# Side-chain replacements in a minibinder against RimM

The target is the PRC barrel domain of ribosome maturation factor RimM from *Yersinia pestis* bv. Antiqua.

Target sequence: EDDYYWKDLMGCQVVTTTGYELGKIIDMMETGSNDVMVVKANLKDAFGMKERLVPFLHGQVIKKVDLTAQRVEVDWDPGF

Starting binder sequence: SEEERARRRLILIVIFMPIALQAASSQAQRDSISRFMRALKNDPELSFDEIVDRFIEYVRDNFSDETARDVFRKMEVALEKFYEDINQ

Predicted structure:
Amino acid sequence: EDDYYWKDLMGCQVVTTTGYELGKIIDMMETGSNDVMVVKANLKDAFGMKERLVPFLHGQVIKKVDLTAQRVEVDWDPGF
Amino acid sequence: SEEERARRRLILIVIFMPIALQAASSQAQRDSISRFMRALKNDPELSFDEIVDRFIEYVRDNFSDETARDVFRKMEVALEKFYEDINQ
Repeated sequence: EDDYYWKDLMGCQVVTTTGYELGKIIDMMETGSNDVMVVKANLKDAFGMKERLVPFLHGQVIKKVDLTAQRVEVDWDPGF
Repeated sequence: SEEERARRRLILIVIFMPIALQAASSQAQRDSISRFMRALKNDPELSFDEIVDRFIEYVRDNFSDETARDVFRKMEVALEKFYEDINQ
């Protein structure tokens, strides 16, 4: 069941609720409590990051998943 | 390896972040949590146990006793799985 969602999430652009583009989802990781998205940062990332780990928590962190637009909106600090 | 350990440190820190943020009652508290967690991330010399100890201290210092107990309960569950994963 998780494999189905993971396949659909790959390549989605991740954007913060403040409008910052964190990057694209390239992998998912199990951690024991929740899955974590591995997000590859866009070129010339303003925070100098090459990748981010973002917890996949619906409601708290994940605010909207739009598979048609291939975008995921998150409440997450882009510098973390 | 050193790189593997660094990534597992980051996973541990990232797991704690939502647990603490769920307990926050204001934007100021969310900002304080973010600053604290970033300080942990920026200190690569911290061991897993030191990260845990600092998180516990932060929670005791910054939340009511009732809220802190709830955070610790969630943390205990996450830590059991984290340590199982690294002992493979």

All structures and binding effects described here are computed predictions, not measurements.

## Trial 1: R38Q

The starting binder is the first template, meaning the best design so far. Its R38, on helix 2, forms a salt bridge with target D77 and a hydrogen bond to the backbone of target G79. In the presence of R38Q, predicted binding appears essentially unaffected. Glutamine gives up both interactions and rests against target F80, which may compensate. The template keeps R38.

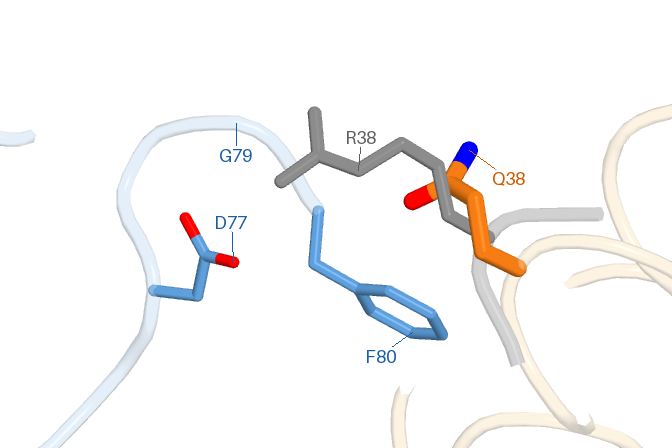
R38Q, with the old side chain in gray, the new one in orange, and target D77, G79 and F80 in blue. Dashes in these pictures mark polar contacts in a single prediction; the discussion ignores those that don't recur across predictions.

## Trial 2: Q22E

Binder Q22, on helix 1, lies against target Q60 and hydrogen-bonds to it. For the Q22E variant, the computed verdict is a roughly equivalent binder. Glutamate only grazes Q60, suggesting that the hydrogen bond contributes little. The template stands.

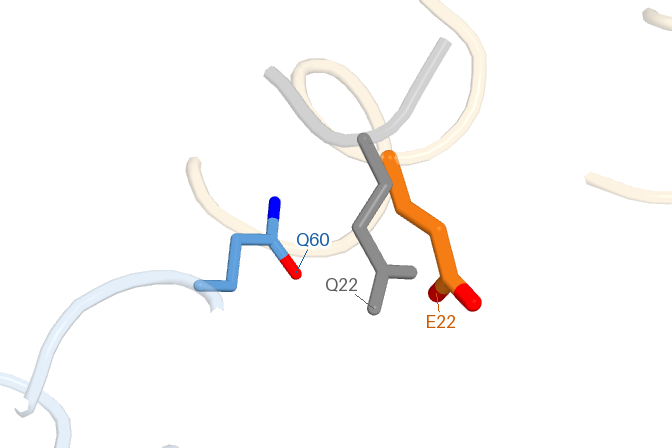
Q22E beside target Q60.

## Trial 3: R7M

Binder R7, on helix 1, pairs its charge with target E51. Engineered into the template, R7M is predicted to preserve binding. Methionine makes only faint contact with target E51 and L53. The lost salt bridge may be worth little because water competes for both charges. The replacement is not retained.

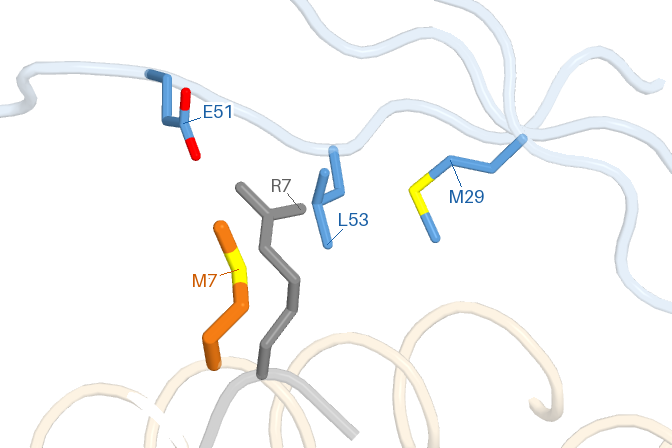
R7M with target M29, E51 and L53.

## Trial 4: I15M

Binder I15, on helix 1, contacts T31 in a target loop. Under I15M, modelled binding is far better. Methionine still meets T31, while contacts appear nearby: binder P18 with target N34, binder I19 with target S33, and a backbone hydrogen bond between binder L21 and target Q60. The flexible, unbranched side chain may let this proline-containing helix settle against the loop. This variant becomes the template.

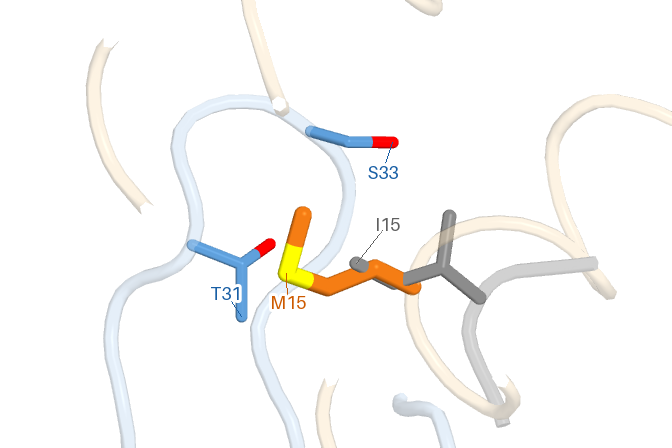
I15M with target T31 and S33.

## Trial 5: P18F

Binder P18, on helix 1, sits against target N34, P55 and L57. Predicted affinity following P18F turns out about unchanged. Phenylalanine keeps these partners and reaches target F56, and binder I11 gains target L53, but binder I19 loses target S33. The gains and the loss may cancel. The template keeps P18.

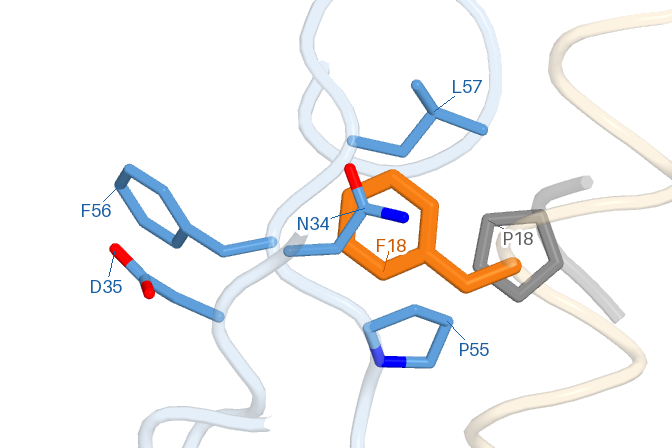
P18F with target N34, D35, P55, F56 and L57.

## Trial 6: K81R

Binder K81, on helix 4, lies along target loop residues E30 and T31. If the binder is given K81R, it is expected to bind far worse. Arginine forms a salt bridge with target E30 and touches target T31 and G32, so the contacts do not explain the loss. Its broad, flat end may suit this loop less well than lysine's small amine. The template keeps K81.

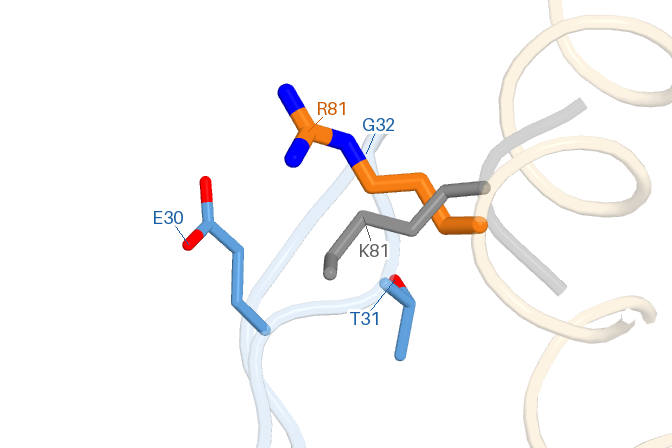
K81R with target E30, T31 and G32.

## Trial 7: M17W

Binder M17, on helix 1, nestles against the target's aromatic W76 and F80. In the presence of M17W, predicted binding appears diminished. Tryptophan touches the same pair, and binder L10 now reaches F80 too. A large, rigid ring probably adapts to this patch less well than pliable methionine, which the template retains.

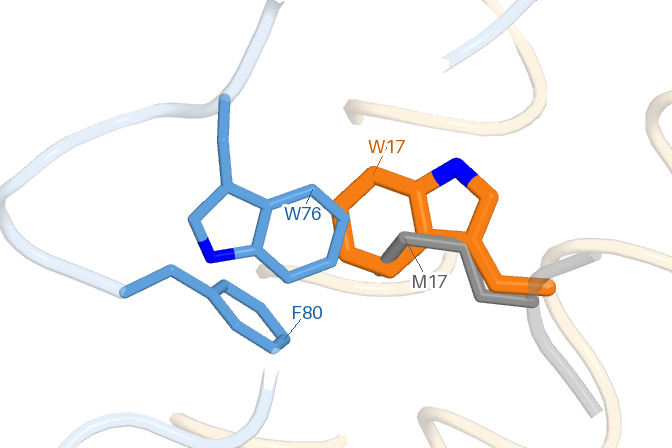
M17W with target W76 and F80.

## Trial 8: L10S

Binder L10, on helix 1, meets L53 on a target strand. For the L10S variant, the computed verdict is an impaired binder. Serine scarcely reaches L53, although binder A78 picks up target G32. A short, polar side chain presumably leaves the hydrophobic L53 poorly covered. The template stands.

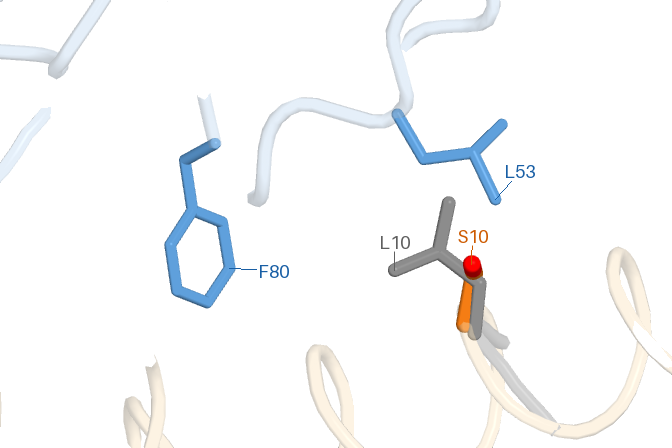
L10S with target L53 and F80.

## Trial 9: K81H

This replacement puts histidine in place of binder K81, the helix 4 partner of target E30 and T31. Engineered into the template, K81H is predicted to loosen binding greatly. Histidine contacts target G32 and S33 instead, while binder V14, P18 and I19 lose target V36, N34 and S33, respectively. The shorter ring seems to disturb the seating of helix 1 as well. The template keeps K81.

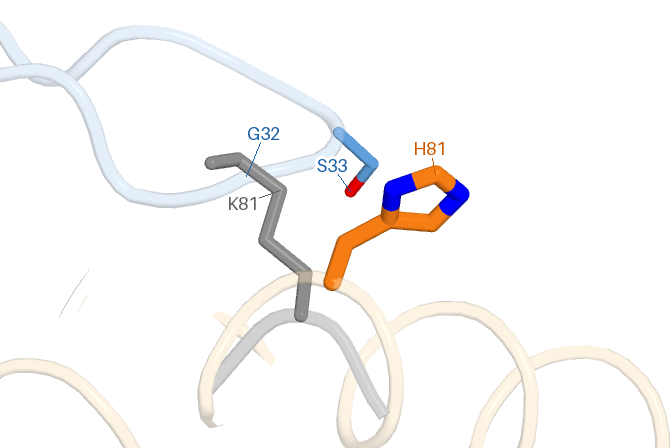
K81H with target G32 and S33, the old binder superimposed on the new pose.

## Trial 10: L10I

Binder L10, which rests on target L53 from helix 1, is exchanged for its isomer. Under L10I, modelled binding is worse. Isoleucine still contacts L53, so no lost partner accounts for the result. Together with L10S, this suggests that leucine's shape matters as well as its hydrophobicity. The template keeps L10.

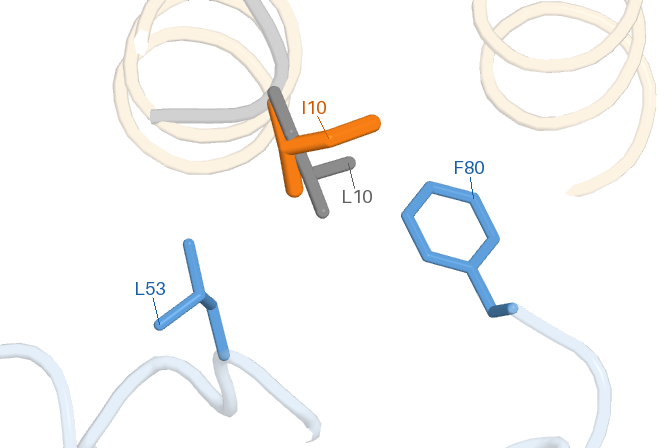
L10I with target L53 and F80.

## Trial 11: P18G

Glycine takes the place of binder P18, the helix 1 neighbor of target N34, P55 and L57. Predicted affinity following P18G turns out higher. Glycine only brushes those residues, but binder I11 gains target L53 and binder V77 gains target G32. Because phenylalanine brings no benefit here, the likely cause is extra room or backbone freedom rather than the removal of proline alone. The template now carries I15M and P18G.

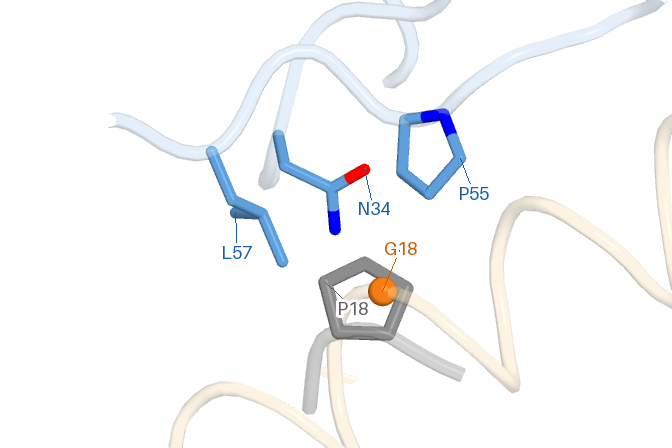
P18G with target N34, P55 and L57.

## Trial 12: V77Q

Binder V77, on helix 4, touches target G32. If the binder is given V77Q, it is expected to bind much as before. Glutamine merely skims target T31 and G32, which suggests that the valine contact is peripheral. The template stands.

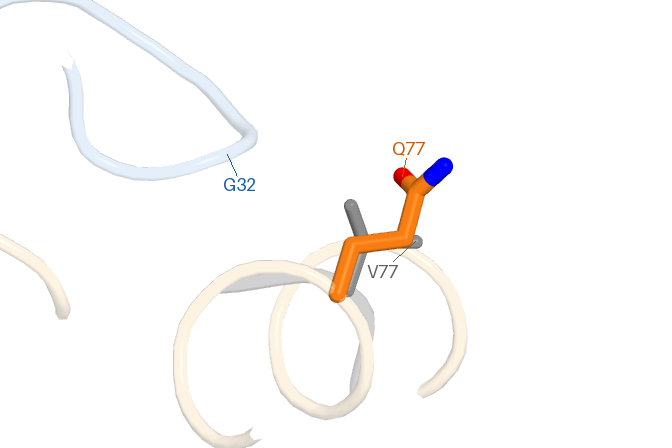
V77Q beside target G32.

## Trial 13: M15I

Binder M15, on helix 1 against target T31, reverts to the starting isoleucine. In the presence of M15I, predicted binding appears enhanced. The partner remains T31, so the contacts offer no explanation. Methionine is favored when binder position 18 is proline, and isoleucine when it is glycine. These positions lie about a helical turn apart, and glycine may permit a fit that suits the stiffer isoleucine. This variant becomes the template.

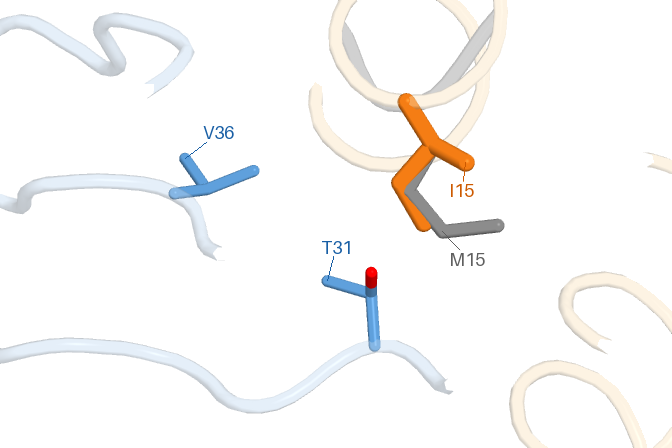
M15I with target T31 and V36.

## Trial 14: R9K

Binder R9, on helix 1, has no lasting contact with the target. For the R9K variant, the computed verdict is a roughly equivalent binder. Lysine also stays clear and keeps the positive charge, so the interface probably feels little change. The template keeps R9.

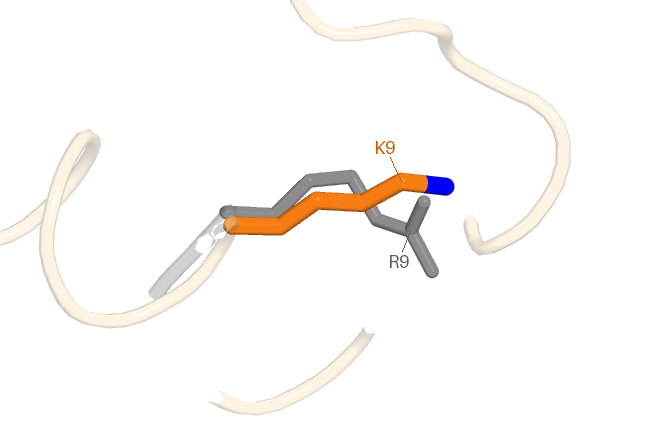
R9K, with no target residue near enough to draw.

## Trial 15: V77T

Binder V77, next to target G32 on helix 4, trades a methyl group for a hydroxyl. Engineered into the template, V77T is predicted to preserve binding. Threonine maintains the G32 contact, probably through its similar shape, and binder R30 gains a hydrogen bond to target Q60 without evident benefit. The replacement is not retained.

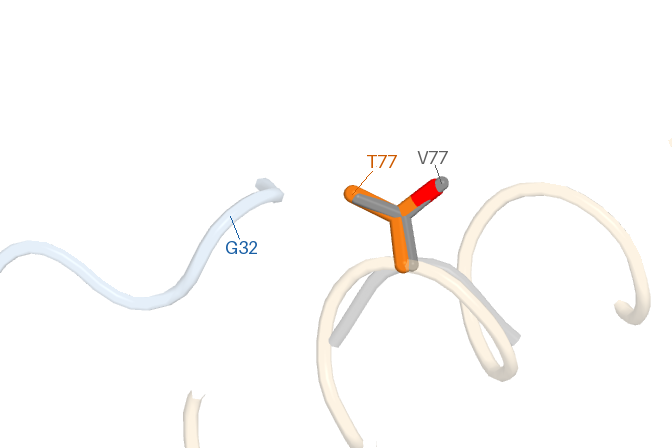
V77T beside target G32.

## Trial 16: R38F

In this template, binder R38 on helix 2 forms a salt bridge with target D77 and leans on target F80. Under R38F, modelled binding is essentially unaffected. Phenylalanine lies across target D77, G79 and F80. As with glutamine, contact with F80 may suffice without a charge pair. The template stands.

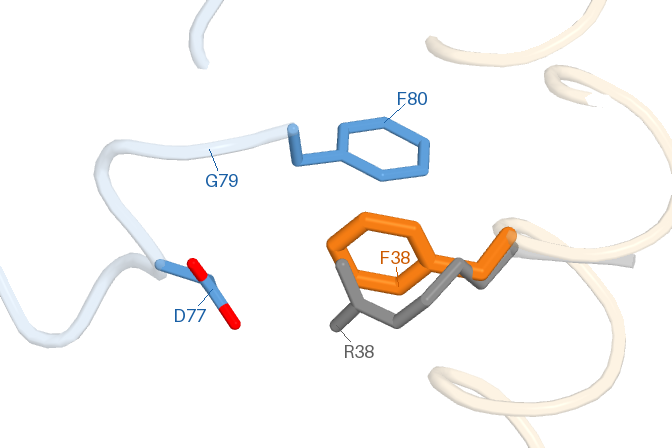
R38F with target D77, G79 and F80.

## Trial 17: R69E

Binder R69, on helix 4, has no consistent partner on the target. Predicted affinity following R69E turns out about unchanged. Glutamate finds no partner either, although binder R30 gains a hydrogen bond to target Q60. The site is probably too remote for its charge to matter. The template keeps R69.

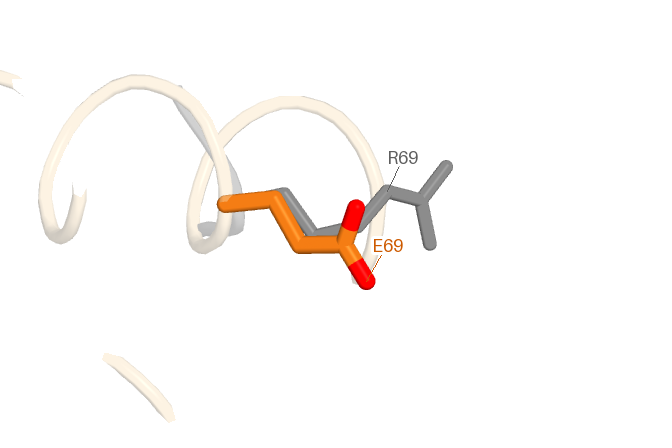
R69E, with no target residue close enough to show.

## The final design and what the target wants

The best design overall is the template from trial 13. It differs from the starting binder only by P18G, yet it is predicted to bind far better, and its interface is modelled with confidence.

Final binder sequence: SEEERARRRLILIVIFMGIALQAASSQAQRDSISRFMRALKNDPELSFDEIVDRFIEYVRDNFSDETARDVFRKMEVALEKFYEDINQ

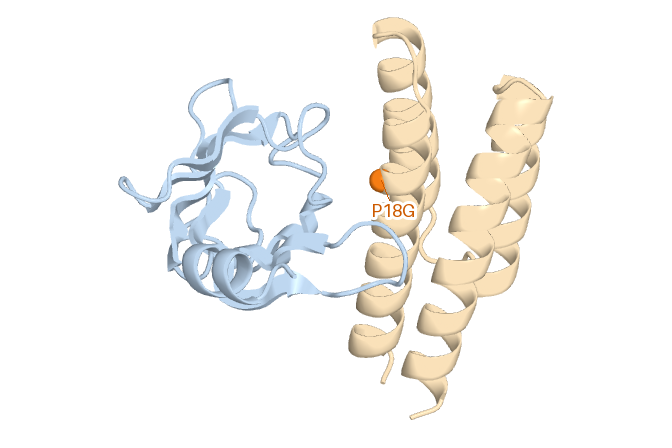
The final complex, with the target in pale blue, the binder in pale orange, and orange spheres for the difference from the start, P18G.

The predictions favor a hydrophobic face on helix 1, where binder L10, I11 and V14 together cover target strand residues M29, V36, L53 and P55. Binder position 10 does better with leucine than with serine or isoleucine. Binder M17 meets target W76 and F80, where flexible methionine is preferred to bulky tryptophan, and binder M37, R38 and K41 gather around F80 from helix 2.

Along the target loop from E30 to N34, the predictions favor glycine at binder position 18 paired with isoleucine at 15, with binder I19 against target S33. Positions 15 and 18 are best chosen together, since the preference at 15 reverses with the residue at 18. On helix 4, the same loop favors lysine at binder position 81. Arginine and histidine there bring the largest predicted losses and are best avoided.

Binder positions 7, 9, 22, 38, 69 and 77 tolerate the replacements tried, including those that remove a salt bridge or hydrogen bond. Overall, the predictions reward side chains of fitting size and shape more than additional polar contacts.